Reading an antibody interface with a putative quinol monooxygenase

The target was a putative quinol monooxygenase from Sphingobium, and the binder was an antibody Fv. Every structure and binding outcome here came from computation, not experiment.

Target: MIARHYIIHARQGEEKSVKAGLVELVELARSTPGCRGIDLLHDLDNGCRFFFLETWESVEAHKSAVNPDASALLARLIPLFDGRPEAAYCGKVSTA

Starting design: VH: EVQLVQSGAEVKKPGESLKISCKASGYSLAKDFIGWVRQMPGKGLEWMGIIYPYDSFTRYSPSFQGQVTISADKSISTAYLQWSSLKASDTAMYYCARIDLLDFVIDYWGQGTLVTVSS VL: DIQMTQSPSSLSASVGDRVTITCQASQDIKKWLNWYQQKPGKAPKLLIYDAGKLMTGVPSRFSGSGSGTDFTLTISSLQPEDIATYYCQQDEFPTPYTFGQGTKVEIK

A model of the two together, with the target as the first chain:
Amino acid sequence: MIARHYIIHARQGEEKSVKAGLVELVELARSTPGCRGIDLLHDLDNGCRFFFLETWESVEAHKSAVNPDASALLARLIPLFDGRPEAAYCGKVSTA
Amino acid sequence: EVQLVQSGAEVKKPGESLKISCKASGYSLAKDFIGWVRQMPGKGLEWMGIIYPYDSFTRYSPSFQGQVTISADKSISTAYLQWSSLKASDTAMYYCARIDLLDFVIDYWGQGTLVTVSS
Amino acid sequence: DIQMTQSPSSLSASVGDRVTITCQASQDIKKWLNWYQQKPGKAPKLLIYDAGKLMTGVPSRFSGSGSGTDFTLTISSLQPEDIATYYCQQDEFPTPYTFGQGTKVEIK
Repeated sequence: MIARHYIIHARQGEEKSVKAGLVELVELARSTPGCRGIDLLHDLDNGCRFFFLETWESVEAHKSAVNPDASALLARLIPLFDGRPEAAYCGKVSTA
Repeated sequence: EVQLVQSGAEVKKPGESLKISCKASGYSLAKDFIGWVRQMPGKGLEWMGIIYPYDSFTRYSPSFQGQVTISADKSISTAYLQWSSLKASDTAMYYCARIDLLDFVIDYWGQGTLVTVSS
Repeated sequence: DIQMTQSPSSLSASVGDRVTITCQASQDIKKWLNWYQQKPGKAPKLLIYDAGKLMTGVPSRFSGSGSGTDFTLTISSLQPEDIATYYCQQDEFPTPYTFGQGTKVEIK
């Protein structure tokens, strides 16, 4: 089990559109083989900033995943972002 | 094995139309974008635009908007670059490239298609 | 568009020399900077992505560094097979991708 962590910034004035699109993306993407769950968080101090937190079986499962409907939605959302999303693969270090 | 195989070299005259192809294999077409890059003789690399072949969503570099058409046929895993009226200044090597949808990196390149436009 | 300016446009060095190529972006692109190697008659090959991450199979003599607007590709000990043109490229998508003008590396 690994996490795929994204930090996404909406262009100013696109916050509602990006939020709505990311909510839809969660629904489309969470059923992808190898995906164990997705949490979408909205930064309480920065209305343009979102955290898209995925849990996957492995890095390989994420890299090989195919979900055309989710990919098509993502491709259309990216132009509404303020720059490229930051991303990382993360391993669990502690649960305390 | 991921491969991008492009159509063969072309010799054309100014004013003629042309459509060159890039056939993808070894991966699911739904995973990635295909992009096009121009390299004029003795010059550097120029980004032309990108297509998501699964639904034909396209974006062009501003300098190429209206100058070329990028299209795809997902049933045969093929992307296209097309001119309605070639100019001598279109003489160049044209590469297709695969762009990872999630981390945006160009990780595979086609072999290139040389287009020569002369009278 | 984000302009990418490479320096130098060409260089000659001896086998074993340390070679440094720089790339400057016209605006902050964070770490979204890649380096490509292109040998004559061949398609470009990705060497380094995200400013400093080496592609699998690329020799460890290649390294990248930098962030923001200023980036560096280093070849710690130049080898004969490293004769090529090197390009930096920004991938601050959805901004259109742009390449530096290239740096031609030769053996003297």

Numbering is sequential along each chain. H: and L: mark the binder's heavy and light chains; unprefixed residues belong to the target.

The starting heavy chain lay along a target helix, from Pro68 to Pro79, with H:Asp55 salt-bridged to Arg76. The light chain gathered around the loop residue Arg84. Each design was built on the best so far, called the reference, and compared with it.

1. H:A30V/L:W32Y/L:P94T changed residues touching Pro68, Arg84 and the Ile78/Pro79/Gly83 patch, respectively. The predicted interaction was stronger, and this became the reference. Valine and tyrosine kept their partners, while threonine only grazed Ile78. L:Lys30 gained a salt bridge to Glu86 and L:Asp50 lost its bridge to Arg84, leaving no obvious cause.

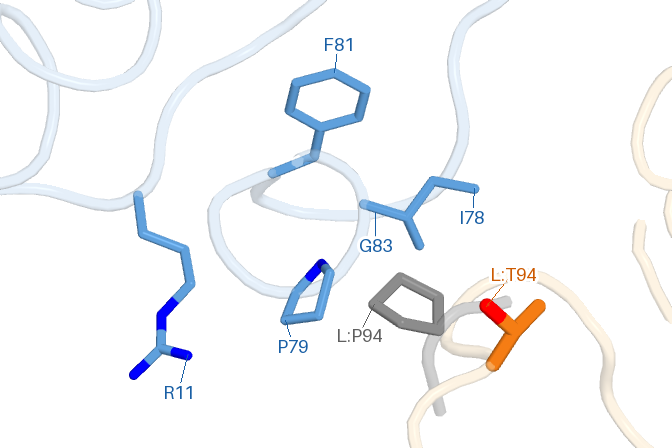
L:P94T near target Ile78, Pro79 and Gly83, with the old side chain gray, the new one orange and the target blue. Dashes in these pictures mark polar contacts in a single prediction; the text goes by what most predictions agree on, which may be fewer bonds.

2. H:Y54N/H:R59Y replaced side chains resting on Pro68 and Pro79. Binding was expected to be weaker than the reference's. Tyr59 still reached Pro79, but Asn54 scarcely met Pro68, and H:Val30 lost it too. Aromatic rings stack well on proline, so uncovering Pro68 probably contributed.

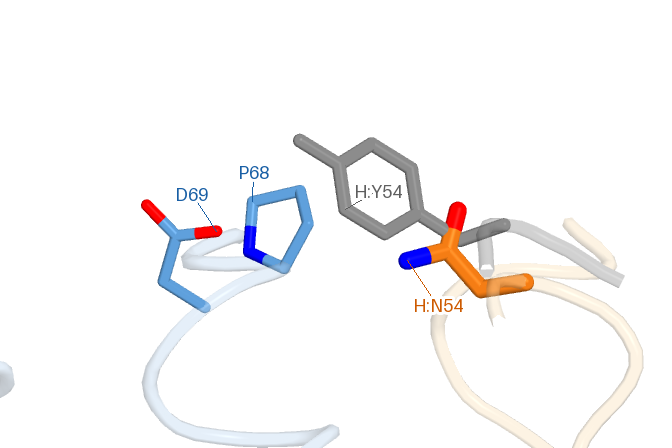
H:Y54N beside target Pro68 and Asp69.

3. H:D55S/H:D103T removed two aspartates, one salt-bridged to Arg76, the other hydrogen-bonded through its backbone to Arg84. The variant was predicted to be far less able to bind. No reliable pose emerged, so neither mutation could be singled out.

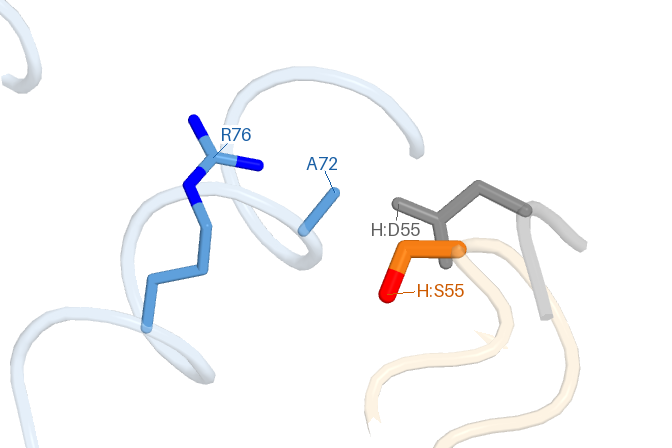
H:D55S with target Ala72 and Arg76.

4. H:F33P/L:D91W/L:E92D altered a ring against Ala75, a salt bridge to Arg84, and a residue that touched Gly83 and paired backbones with Arg84. Modelled affinity fell sharply, and the binder's placement was uncertain. Proline may have distorted its loop, or tryptophan may have crowded Arg84.

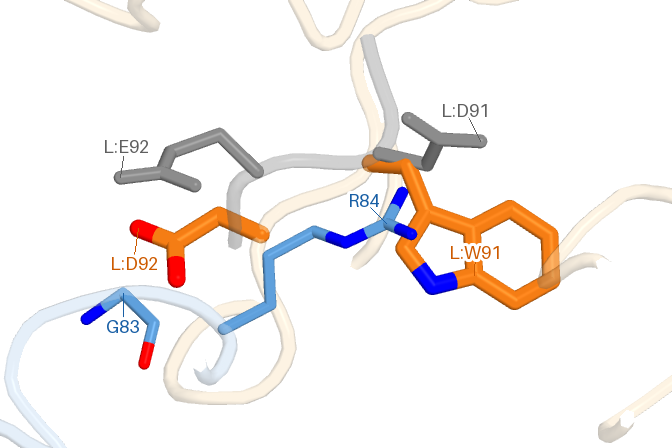
L:E92D/L:D91W laid onto the reference pose, near target Gly83 and Arg84.

5. H:Y52I/H:L102S/L:F93K replaced a tyrosine spanning Pro68, Ser71 and Ala72, a leucine against His62, and a phenylalanine against Gly83. The change seemed to hurt predicted binding badly. Ile52 touched only Ala75, Ser102 brushed Arg4 and Tyr6, and Lys93 formed a salt bridge with Asp82. That charge pair apparently could not offset poorer packing.

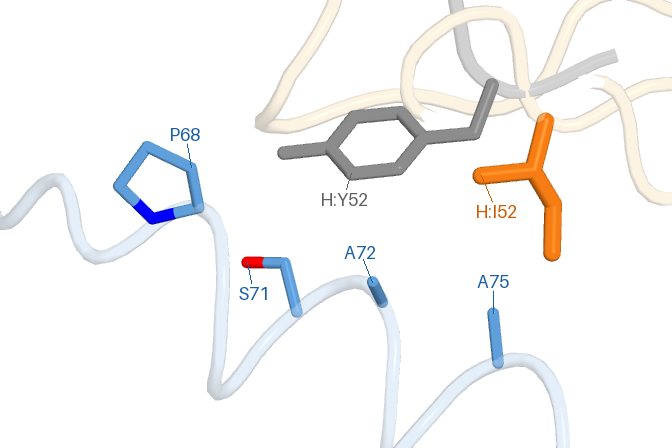
H:Y52I among target Pro68, Ser71, Ala72 and Ala75.

6. H:Y52R/H:Y54I/H:F104R removed the tyrosines covering Pro68, Ser71 and Ala72, and a phenylalanine contacting Ile78, Arg84 and Pro85. The computed interaction was much weaker, with no trustworthy pose. Flexible, charged arginines probably suited this largely nonpolar surface poorly, especially beside the positive Arg84.

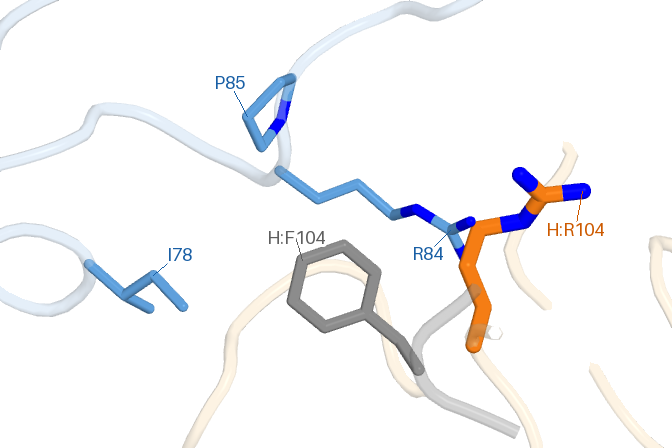
H:F104R laid onto the reference pose, near target Ile78, Arg84 and Pro85.

7. H:K31R/H:F57S/L:Y32D changed a lysine hydrogen-bonded to the Lys63 backbone, a ring against Ala75 and Arg76, and a ring against Arg84. Expected binding was far below the reference's. Arg31 kept the hydrogen bond and Asp32 added a salt bridge to Arg84, but Ser57 lost contact, and the bridges to Arg76 and Glu86 disappeared. Losing aromatic cover on the helix was a plausible cause.

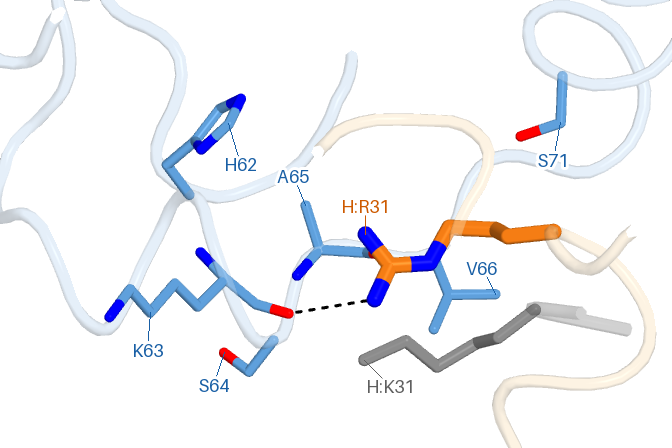
H:K31R near target His62, Lys63, Ala65 and Val66.

8. H:Y52D/H:F57L/H:F104L replaced rings that together stretched from Pro68 along the helix to Pro85. The variant was predicted to be much less able to bind and could not be placed with confidence. Leucines may have lacked the necessary breadth, and aspartate had no positive partner among Pro68, Ser71 and Ala72.

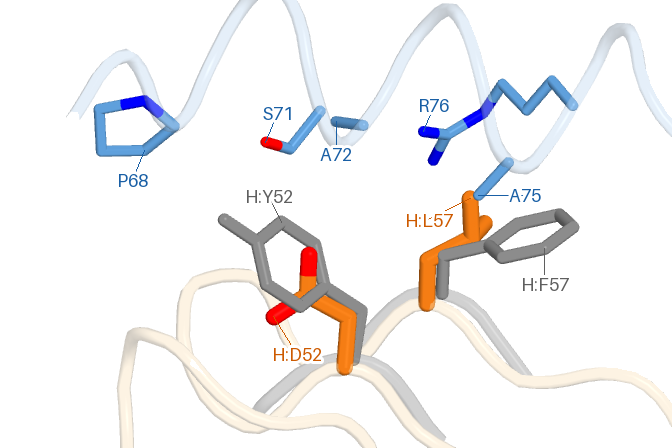
H:Y52D/H:F57L laid onto the reference pose, along target Pro68, Ser71, Ala72, Ala75 and Arg76.

9. H:F33W/H:Y52H/L:D91N changed the ring on Ala75, the ring over Pro68, Ser71 and Ala72, and an aspartate bridged to Arg84. Modelled affinity rose, making this the reference. Trp33 stayed on Ala75, His52 covered Ser71, Ala72 and Ala75, and H:Leu102 gained Tyr6 and Leu74. Asn91 hardly touched Arg84, and H:Phe104 lost Arg84 and Pro85. Small helix residues leave room for flat rings, so a better fit there may have outweighed these losses.

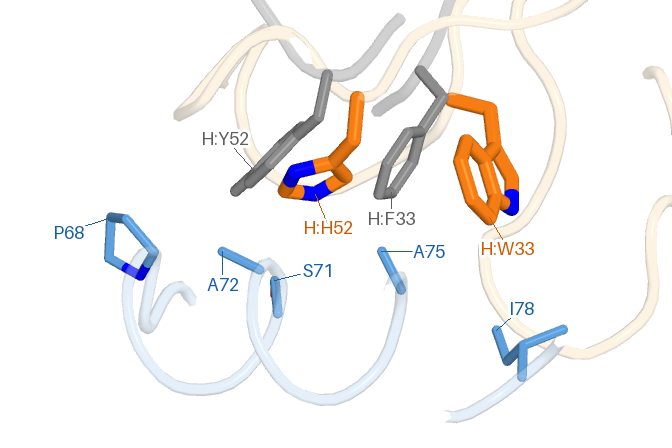
H:Y52H/H:F33W against target Ser71, Ala72, Ala75 and Ile78.

10. H:D103T/L:F93G altered an aspartate lying against Arg84 and a phenylalanine that by then had no stable contact. The change seemed to help predicted binding and was carried forward. Thr103 still met Arg84 and Gly93 made no lasting contact, so the contacts did not explain the gain.

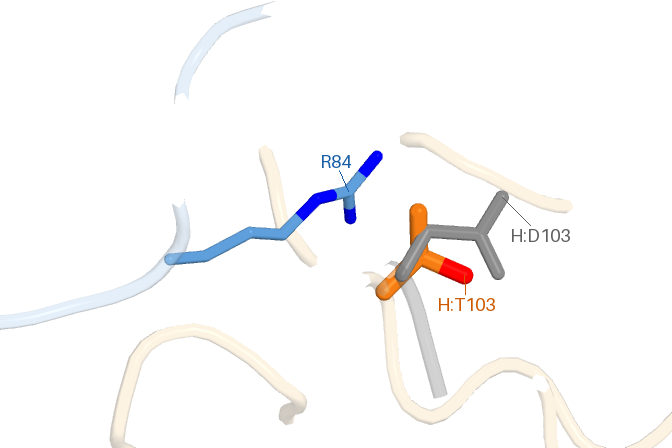
H:D103T beside target Arg84.

11. H:T103V/L:E92F/L:T94G changed both a side-chain contact and a backbone pairing with Arg84, plus a threonine that now hydrogen-bonded to Arg11 and touched Ile78 and Phe81. The predicted interaction was far weaker. Val103 and Phe92 both made backbone hydrogen bonds to Arg84, but Gly94 lost all its partners. Consecutive glycines at L:93 and L:94 may also have loosened the loop.

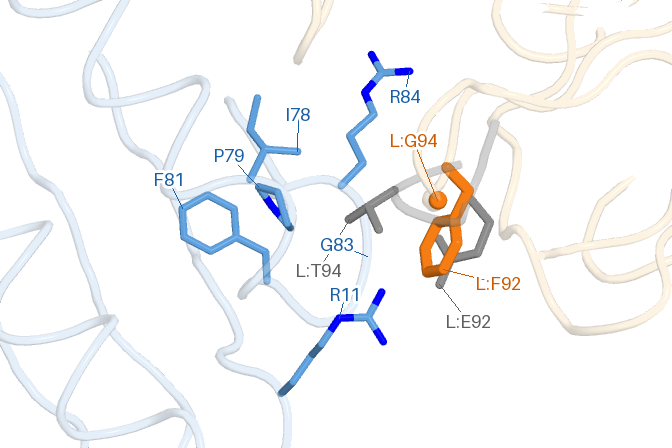
L:T94G/L:E92F near target Arg11, Ile78, Phe81 and Arg84.

12. H:H52N/H:Y54N removed the rings over Ser71, Ala72 and Ala75 and over Pro68. Binding was expected to be much weaker, and no dependable pose was found. Small polar amides presumably could not cover the helix as the rings had.

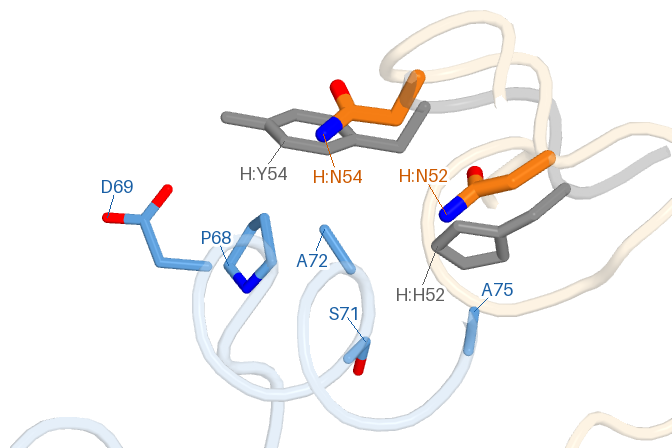
H:H52N/H:Y54N near target Pro68, Ser71, Ala72 and Ala75.

13. H:D55S/L:Y97I replaced an aspartate that touched Ala72 and bridged to Arg76, and a tyrosine without steady contact. The variant was predicted to be better able to bind and became the reference. Ser55 kept Ala72 but gave up the bridge, and Ile97 had no stable partner. H:Leu101 gained Ile78 as L:Thr94 lost it; the latter bonded to Arg11 through its backbone, while H:Arg59 came near that like charge. The cause was unclear. Both mutations of design 3 were now present, suggesting that their effect depended on the surrounding residues.

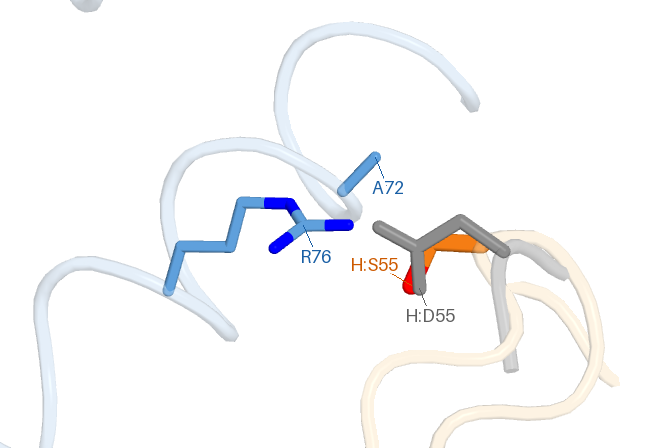
H:D55S with target Ala72 and Arg76.

14. H:V105L/L:E92T changed a valine with no lasting contact and the glutamate whose backbone paired with Arg84. Modelled affinity stayed about the same, and the reference stood. Leu105 gained no partner, and Thr92 kept the pairing, which needs no particular side chain, although L:Asp50 lost its bridge to Arg84.

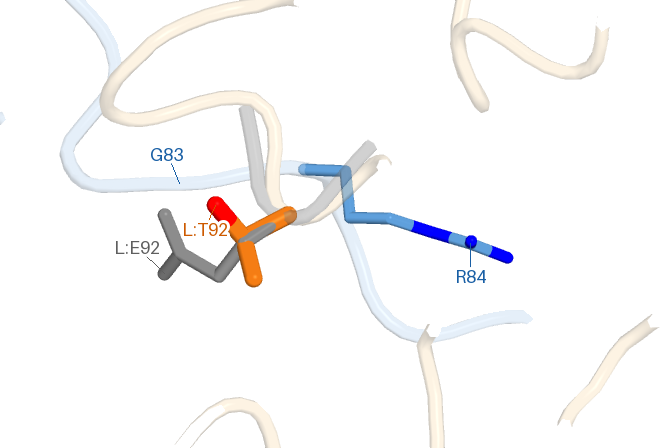
L:E92T beside target Gly83 and Arg84.

15. H:D32Y/L:E92T combined that glutamate mutation with one at an aspartate lacking steady contact. The change seemed to do little to predicted binding and was not kept. The pairing persisted and H:Thr103 added a backbone hydrogen bond to Arg84. H:Tyr32 found no partner, probably explaining why its ring brought no benefit.

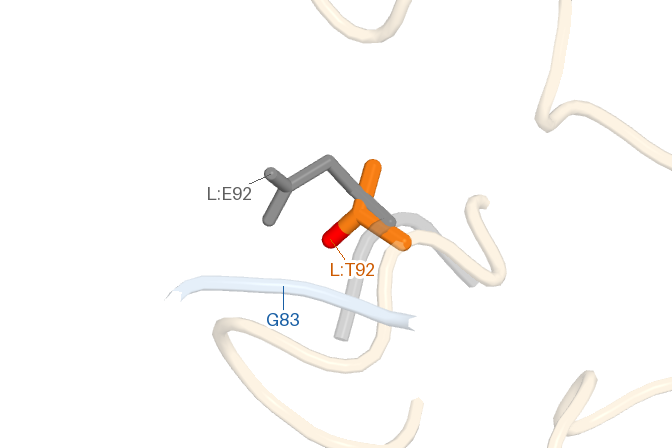
L:E92T beside target Gly83.

16. H:V105L/L:M55F/L:E92T changed two residues without stable target contacts and, again, the glutamate paired with Arg84. The computed interaction was neither clearly stronger nor weaker, so the reference remained. The backbone pairing survived, and the larger nonpolar side chains apparently had nothing to grip.

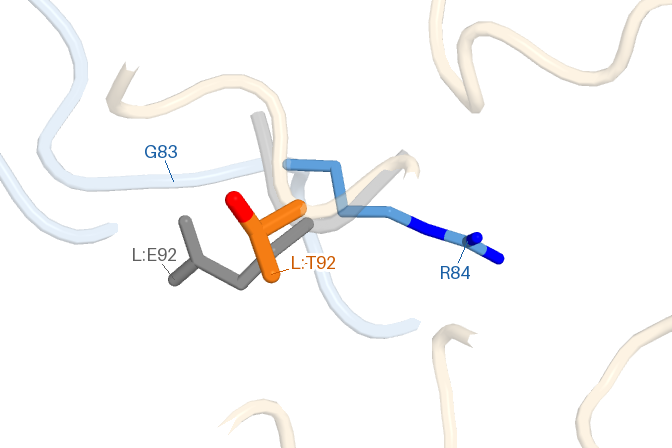
L:E92T near target Gly83 and Arg84.

Design 13 was the best overall, with a confidently modelled interface and far better predicted binding than the start. It carried H:A30V/H:F33W/H:Y52H/H:D55S/H:D103T and L:W32Y/L:D91N/L:F93G/L:P94T/L:Y97I.

Final design: VH: EVQLVQSGAEVKKPGESLKISCKASGYSLVKDWIGWVRQMPGKGLEWMGIIHPYSSFTRYSPSFQGQVTISADKSISTAYLQWSSLKASDTAMYYCARIDLLTFVIDYWGQGTLVTVSS VL: DIQMTQSPSSLSASVGDRVTITCQASQDIKKYLNWYQQKPGKAPKLLIYDAGKLMTGVPSRFSGSGSGTDFTLTISSLQPEDIATYYCQQNEGTTPITFGQGTKVEIK

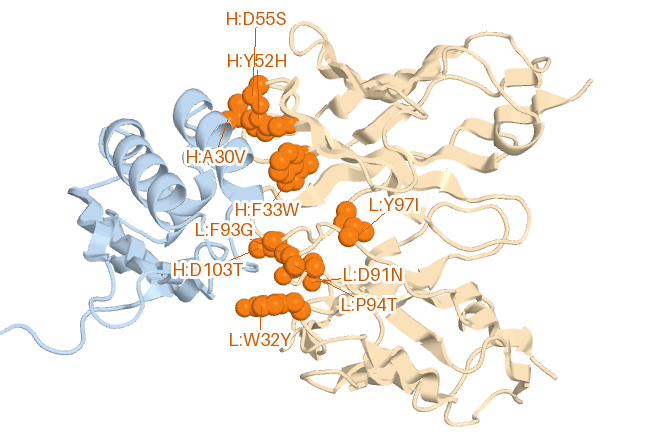
The final complex, with the target pale blue, the binder pale orange and side chains that differ from the start as orange spheres.

The predictions favored broad, ring-rich coverage of the helix from Pro68 to Pro79, although mutations came in groups and individual roles remained inferences. H:Trp33, H:His52, H:Tyr54 and H:Phe57 supplied the rings, and nonpolar H:Leu101, H:Leu102 and H:Phe104 converged on Ile78, the leucines also reaching Leu74. At the edges, H:Val30 covered Val66 and Pro68, H:Lys31 bonded to the target backbone, and L:Thr94 engaged Arg11. Arg84 was held by L:Tyr32, H:Thr103, the acid L:Asp50 and the backbone of L:92, where glutamate or threonine served.

The predictions argued against giving up rings at H:33, H:52, H:54, H:57 or H:104, since every design that did so fared worse. They also discouraged glycine at L:94 and trading packing for charge: new salt bridges did not rescue designs 5 and 7, while those from H:55 and L:91 proved dispensable.